Side-chain substitutions in a nanobody against a Roadblock/LC7 domain protein

The target, a Roadblock/LC7 domain-containing protein from Comamonadaceae, had this sequence: MTTVEAFIYQLAAFPGVEGCALVDADTGMAWHHAGSMPDMEQIGEASIEFWRVHKRLSSHFRDFGNFNSSAHSFANRVIALFPCSREPALVLVCVATKGNIDWVRWGEKLAGLKHALALPRDQHLAGG

The binder, a 124-residue nanobody, started from this sequence: QVQLVESGGGLVQAGDSLTLSCAASGRTSDTIGLGWFRQHPGKEREFVASIKVSNGRPYYADSVKGRFTISRDDVKNMVYLQMNSLKPEDTAVYYCAAPVWYDSSGEYIAEYYWGQGTQVTVSS

Predicted complex (target, then binder):
């Protein structure tokens, strides 16, 4: 089990979280997914369109600072999107119930995932 | 590692159709899918279309939806891009790409492997 896979499993295992998918925002393909949601891969891949709309419109919001996240509320669930890396453009999609979720601890784990995704590429970013 | 070779580019008239092919060889089991990107003169590469290996699900950039179709031949490890109703703004070098990643204990590498590119020129 890779370090990135381990983080995605842990993020998806939080009480109230039903699934997570790490999705390539350019190709639209989920690289990893985890959780109890049976269609998490397809839900993650469909959800990347929310991110693509934000990215296409981002020049209108450049004075707002960096984009942190978006949340899309349904009757029973929330789909939340969190940019994790820029090259490749990976986005974490989280499907969760509308209950008491420890978002503080979840966010700390997400920061760990972002750090893990950055490690080898930060050393040689320009060399690609 | 994966090797990708594009073919099928050329000069066509606006409104024509063209099919690009991408032959994948080597360690293709490490890829989750194959995709097409294109690069207009003086611009960064932009996404065109992709197809996932596990389920054949395609994904398209908005600018090509309804005109381009991606497909895959699993036996031959070939991916095709059928380009219909071509416009001068489709003129670009088209690249086949494969997202590949791996991790060893505590290390993660995510990269695209790229083909050499094939030129498509659409005259008005």
């Amino acid at each position: 089990m890779t370090t990135v896979e381990a983080f995605i499993y842990q993020l998806a295992a939080f009480p109230g979280v039903e699934g997570c998918a790490l999705v390539d925002a350019d190709t639209g393909m989920a690289w990893h997914h985890a959780g109890s949601m049976p269609d998490m891969e397809q839900i993650g891949e469909a959800s990347i369109e929310f991110w693509r709309v934000h990215k296409r419109l981002s020049s209108h919001f450049r004075d707002f600072g960096n984009f942190n996240s978006s949340a899309h509320s349904f009757a029973n669930r929330v789909i939340a999107l969190f940019p994790c890396s820029r090259e490749p453009a990976l986005v974490l999609v989280c499907v969760a119930t509308k209950g008491n979720i420890d978002w503080v601890r979840w966010g700390e784990k997400l920061a760990g995932l972002k750090h893990a995704l950055a490690l080898p590429r930060d050393q040689h970013l320009a060399g690609g | 590692q994966v090797q990708l070779v594009e073919s099928g580019g050329g000069l066509v008239q606006a409104g024509d159709s063209l099919t690009l092919s991408c032959a994948a060889s080597g360690r293709t089991s490490d890829t989750i899918g194959l995709g097409w990107f294109r690069q207009h003169p003086g611009k960064e590469r932009e996404f065109v279309a992709s197809i996932k290996v596990s389920n054949g699900r395609p994904y398209y950039a908005d600018s090509v939806k309804g005109r381009f179709t991606i497909s895959r031949d699993d036996v031959k490890n070939m991916v095709y891009l059928q380009m219909n109703s071509l416009k001068p703004e489709d003129t670009a070098v088209y690249y086949c790409a494969a997202p590949v990643w791996y991790d060893s204990s505590g290390e993660y590498i995510a990269e695209y492997y790229w083909g050499q590119g094939t030129q498509v020129t659409v005259s008005s």

Residues are numbered sequentially along each chain, with no antibody numbering scheme. All structures and effects on binding were computed, and none was tested experimentally.

The site centered on the target's Asp24 to His32 stretch, a loop between strands, with helical residues on either side. In the starting model, the binder's framework residues Phe37 and Phe47 lay against target Asp26 and Thr27. CDR2 reached toward target Glu41 and Glu45, while CDR3 covered target Trp31 and extended to Val4 and Leu117. Each variant was built on and compared with the best design so far, called the template.

With the starting design as the baseline, D103W lowered predicted affinity. Asp103, in CDR3, had only grazed target Thr2, and the tryptophan variant could not be placed reliably on the target. A bulky indole may fit poorly where a small acid had sat, but there were no dependable new contacts to confirm this.

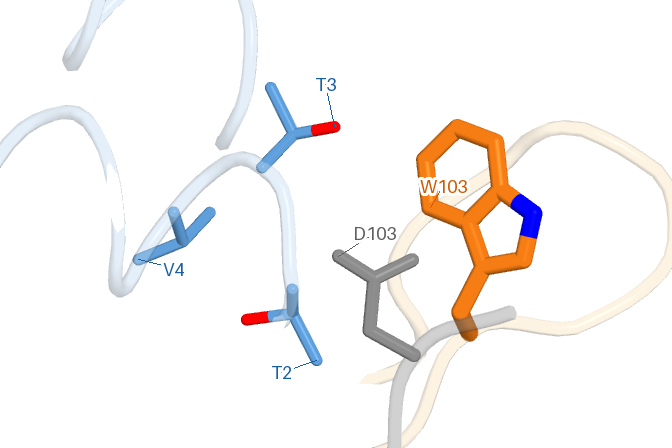
D103W beside target Thr2, Thr3 and Val4, with the old side chain gray, the new one orange and target residues blue. Dashes in these pictures mark polar contacts in a single prediction; the discussion ignores those that don't recur across predictions.

The next variant combined I51W, K52I and Y112Q, and the predicted verdict was a loss. In CDR2, Ile51 had brushed target Met29, while Lys52 had packed on Met29, hydrogen-bonded to the Ala30 backbone and formed salt bridges with Glu41 and Glu45. In CDR3, Tyr112 had hydrogen-bonded to target Asp24 and rested on Thr27. No dependable binding arrangement emerged. Isoleucine cannot replace lysine's charge, which is a plausible cause, though any of the substitutions could have contributed.

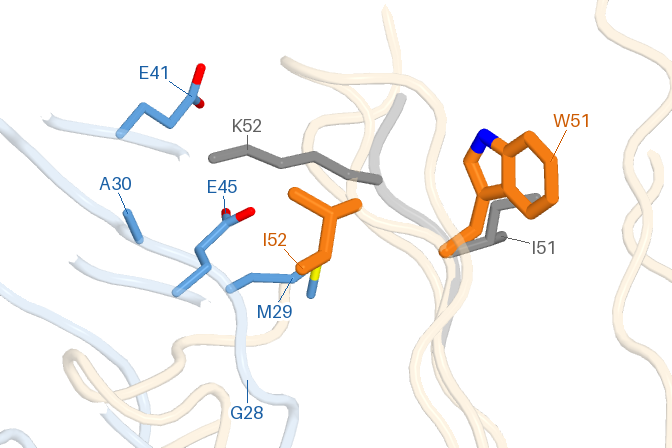
K52I and I51W laid onto the earlier design's pose, near target Met29, Ala30, Glu41 and Glu45.

With G33R, N55H and Y112F, the target was expected to be held more weakly. Gly33 in CDR1 had lightly touched target Met29, and Asn55 in CDR2 had lightly touched Glu41. Again the modeled placement was uncertain. Phenylalanine lacks the hydroxyl that Tyr112 offered target Asp24, and arginine needs far more room than glycine, but these effects could not be separated.

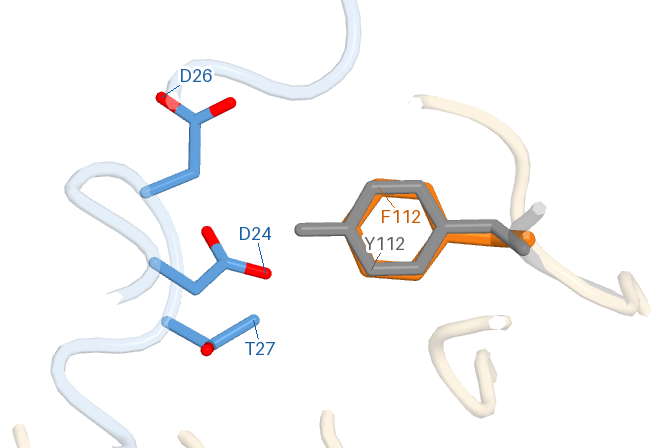
Y112F laid onto the earlier design's pose, near target Asp24, Asp26 and Thr27.

Carrying S54M, the binder formed a predicted interaction that about matched the template's. Serine and methionine alike only skimmed target Glu41 from CDR2, so the longer chain apparently found little to grip. Elsewhere, binder Asp62 gained a salt bridge with target Arg56, and binder Phe37 lost contact with Asp26. The starting design remained the template.

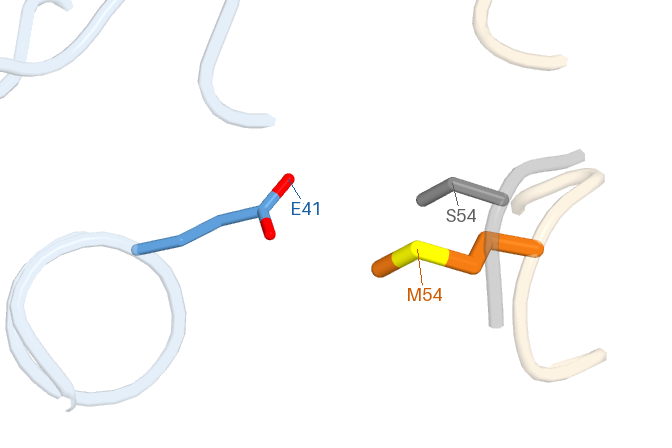
S54M beside target Glu41.

Relative to that template, I109T raised predicted affinity greatly. Ile109, in CDR3, had grazed target Pro120, and threonine made no lasting contact at all. The binder shifted, however. Its Tyr59 now packed on target Met29 and its Trp101 on Leu22, while Ser50 lost its hydrogen bond to the target's Thr27 backbone and Pro99 left Met29. The smaller, more polar residue probably acted indirectly, by letting the binder settle differently. This variant became the template.

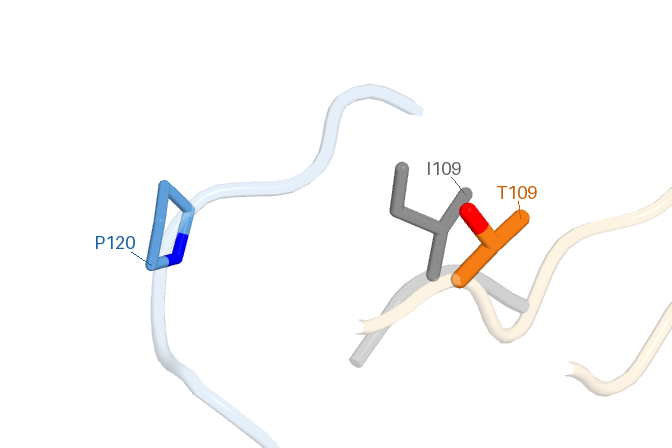
I109T beside target Pro120.

Then came P99T, G106D and Y108F, all in CDR3, and the computed verdict was a gain. Threonine packed on target Trp31 as proline had, and neither residue at position 106 held a steady contact. Phe108 stayed on target Val4 and Leu117 but lacked the tyrosine's contact with Arg121, and binder Phe37 came away from Asp26. Phenylalanine suits such a nonpolar patch, yet the contacts did not explain the gain or single out one substitution. All three were carried forward.

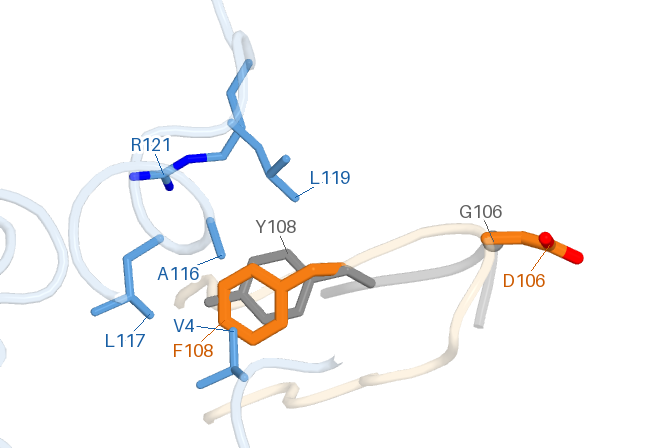
Y108F and G106D, with target Val4, Ala116, Leu117, Leu119 and Arg121.

With Y59W, S105F and T109S in place, the modeled hold on the target was much weaker. Tyr59, in CDR2, had packed on target Gly28, Met29 and Glu45 and hydrogen-bonded to Glu45. Tryptophan kept Gly28 but otherwise turned to Thr27, Ile48, Glu49 and Arg52. In CDR3, Phe105 only brushed the target's N-terminus, much as serine had, and Ser109 picked up target Arg121. Binder Trp101 and Phe108 gained packing on His32 and Trp31, respectively, but Trp101 lost its hydrogen bond to Glu5 and Asp103 its packing there. Losing polar anchors at Glu45 and Glu5 may have outweighed the new packing.

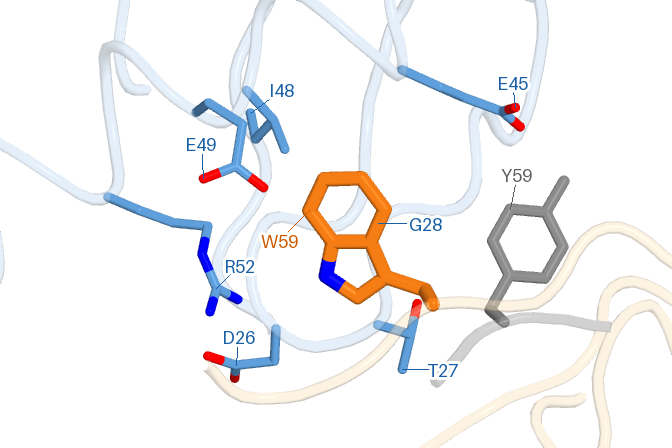
Y59W among target Thr27, Gly28, Glu45, Ile48, Glu49 and Arg52.

Bearing K52E, S104P and F108Y, the binder formed a predicted interaction far weaker than the template's. It also bound in a different arrangement. Position 52 left target Met29, Ala30, Glu41 and Glu45 for Gly112 and His115. Position 108 left Val4 and Leu117 for Trp51 and Pro83, and the faint contact of CDR3 position 104 moved from Thr3 to Asn66. Tyrosine at 108 had been compatible with the original site, so a likelier cause was repulsion between the new Glu52 and the target's glutamates, although proline could also have reshaped CDR3.

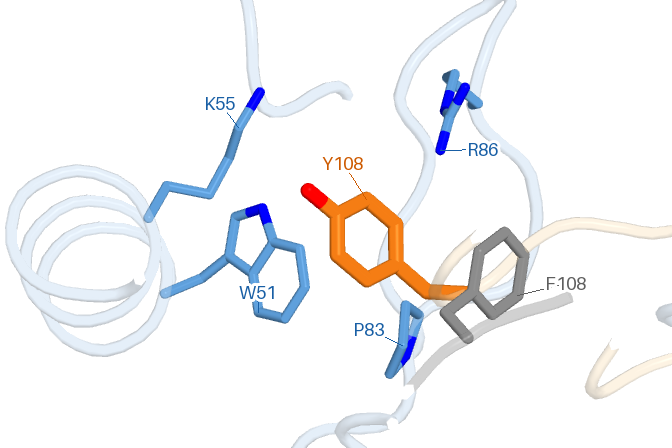
F108Y with the old binder laid onto the new pose, near target Trp51, Lys55, Pro83 and Arg86.

Against the same template, Y102H kept predicted affinity near baseline. Neither ring at this CDR3 position engaged the target steadily, which probably explains the indifference. Binder Ala110 lost a backbone hydrogen bond to target Arg121 at no evident cost, and the template was unchanged.

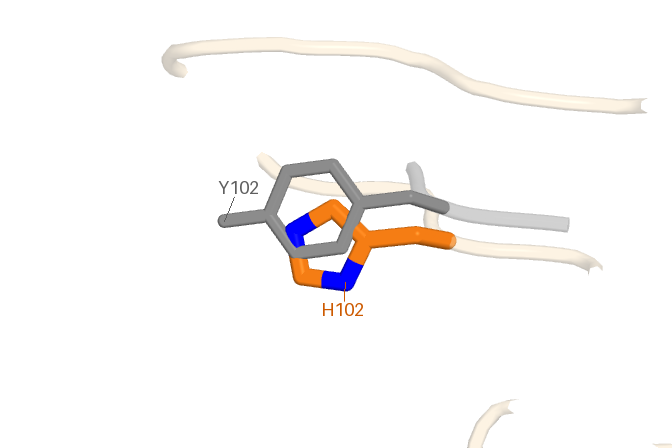
Y102H, with no target residue close enough to be drawn.

For S105T, the predicted verdict was neutral. Both small hydroxyl-bearing side chains just reached target Met1 and Thr3, and the added methyl group brought no new contact. It was not kept.

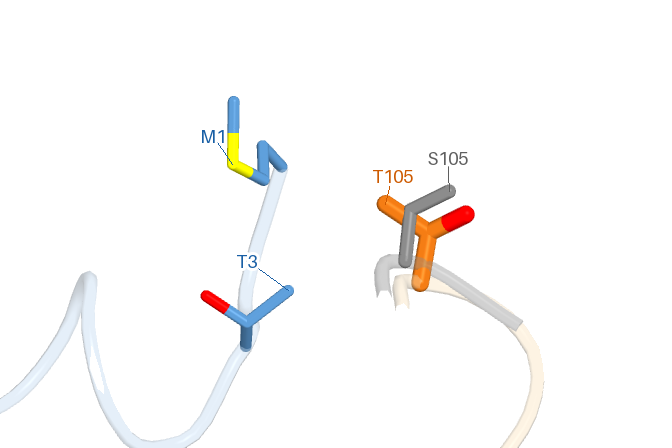
S105T beside target Met1 and Thr3.

With T31V, the target was expected to be held more tightly. This CDR1 position had no steady target contact before or after. Elsewhere, binder Phe108 gained packing on target Arg121, while Ala110 lost its backbone hydrogen bond to Arg121 and Tyr112 its contact with Pro88. Swapping a hydroxyl for a methyl may have altered how the binder's loops sat, but the contacts left the cause unclear. This variant became the template.

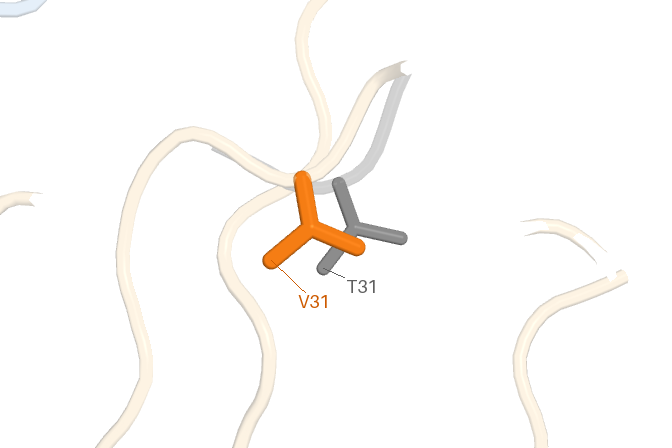
T31V, with no target residue close enough to be drawn.

Carrying S105T on this new background, the binder was predicted to interact about as strongly as the template. Threonine still brushed target Met1 and Thr3 but lost serine's faint touch on Arg121, and binder Phe108 also left Arg121. These contacts seemed to matter little, and serine stayed.

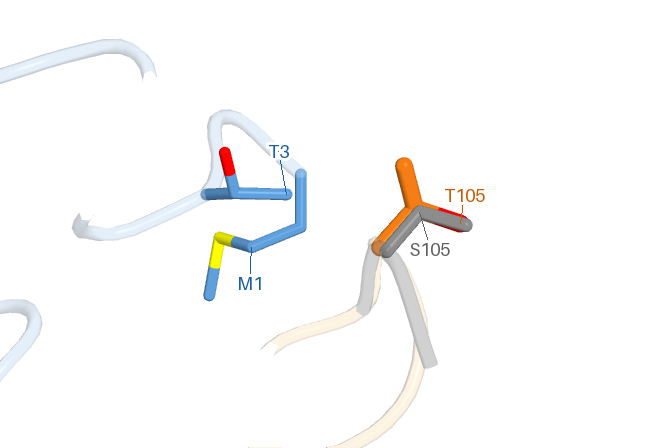
S105T near the target's N-terminal Met1 and Thr3.

Compared with the template, V100I left predicted affinity about level. Neither branched side chain made a steady target contact from this CDR3 position. Binder Phe108 again lost Arg121 without apparent penalty, and the substitution was not adopted.

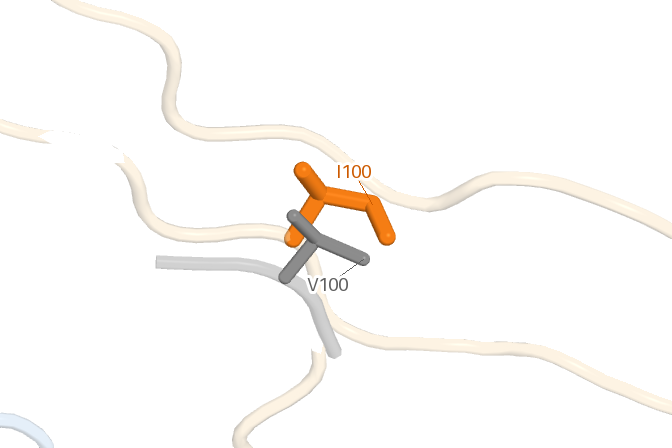
V100I, with no target residue close enough to be drawn.

The next substitution was F108P, and the computed verdict was a large loss. Phenylalanine had spanned target Val4, Leu117 and Arg121, whereas proline reached only Leu119. Since the Arg121 contact had proved dispensable, uncovering nonpolar Val4 and Leu117 was the more likely cause, perhaps together with proline's constraint on the CDR3 backbone.

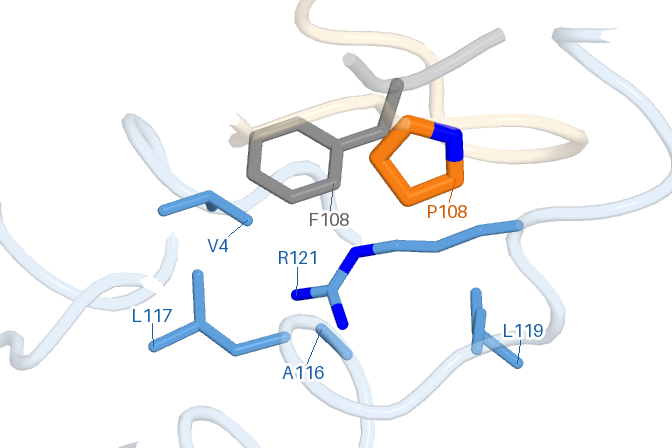
F108P among target Val4, Ala116, Leu117, Leu119 and Arg121.

With Y59L, the target was predicted to be held far more weakly. Leucine still packed on target Gly28 and Met29 but lost both the packing and the hydrogen bond to Glu45. Binder Phe37 regained Asp26, which did not compensate. Together with the tryptophan variant, this suggested that nonpolar bulk was not enough here, and that tyrosine's ring placed its hydroxyl where Glu45 could accept it.

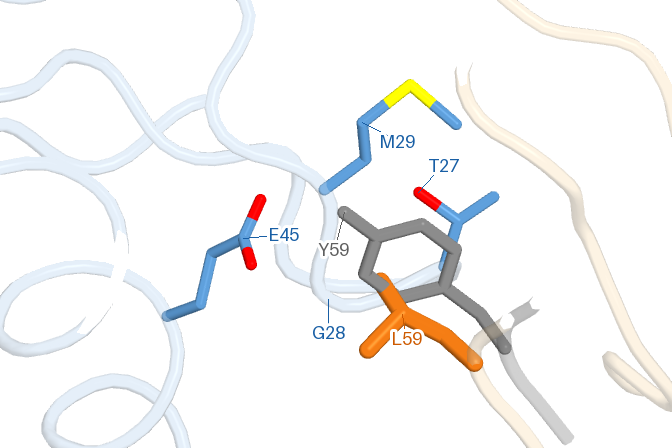
Y59L beside target Thr27, Gly28, Met29 and Glu45.

Bearing P58T, V100I and S105T, the binder formed a modeled interaction roughly equal to the template's. Position 58 in CDR2 and position 100 remained without steady contacts, and Thr105 skimmed target Met1 and Thr3 while losing Arg121. Binder Asn55 gained a hydrogen bond to target Glu41, with no net benefit. None of the substitutions was kept.

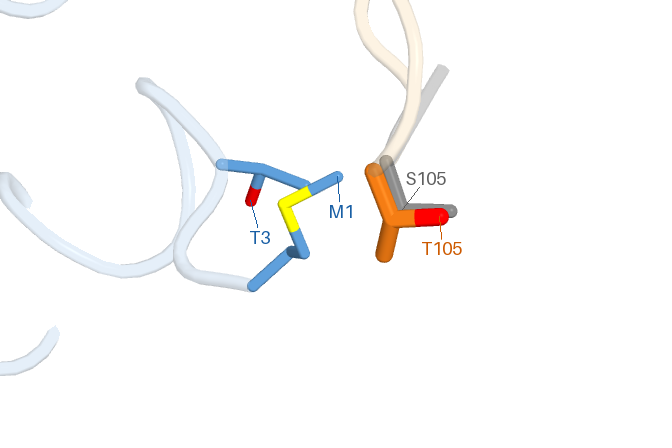
S105T with target Met1 and Thr3.

Against the template, E111D held predicted affinity at about baseline. Both acids only grazed target Trp31 from CDR3, so shortening the side chain while keeping its charge apparently changed little. The template stayed as it was.

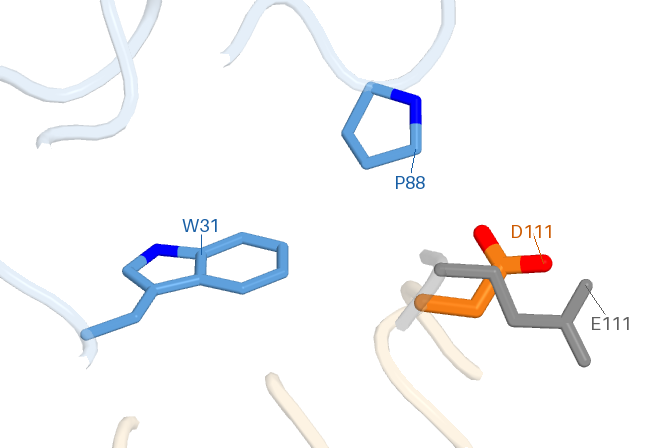
E111D near target Trp31 and Pro88.

The best design overall carried T31V, P99T, G106D, Y108F and I109T. It was predicted to bind far better than the start, and its interface was modeled with confidence. Its sequence was: QVQLVESGGGLVQAGDSLTLSCAASGRTSDVIGLGWFRQHPGKEREFVASIKVSNGRPYYADSVKGRFTISRDDVKNMVYLQMNSLKPEDTAVYYCAATVWYDSSDEFTAEYYWGQGTQVTVSS

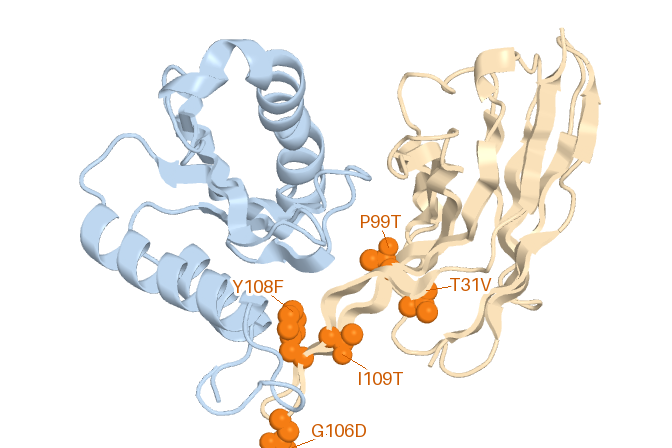
The final complex, with the target pale blue, the binder pale orange and side chains that differ from the start as orange spheres.

The predictions favor a binder that covers this target's nonpolar surface and supplies partners for its acids. In the final model, binder Ile32, Thr99, Trp101, Ala110 and Tyr112 surrounded target Trp31, with the large Trp101 ring also reaching Val4, Glu5, Leu22 and His32. The framework phenylalanines lay on target Thr27. Of the binder positions that were varied, 108 appears to need an aromatic ring over Val4 and Leu117, and 59 a tyrosine to bond with Glu45. Position 52 appears to need a positive charge for Glu41 and Glu45, the latter also paired with binder Arg57. Tyr112 supplied a hydroxyl to target Asp24, though it, like Lys52, was only changed alongside other residues. The small Asp103 ended up hydrogen-bonded to the backbone of target Val4 and Glu5, despite the like charge nearby.

Away from these contacts, the predictions favor threonine over isoleucine at binder position 109 and valine over threonine at 31, while the modest changes tried at 54, 58, 100, 102, 105 and 111 made little difference. They argue against tryptophan at 103, proline at 108 and leucine at 59 and, less directly, against tryptophan at 59 or removing or reversing the charge at 52.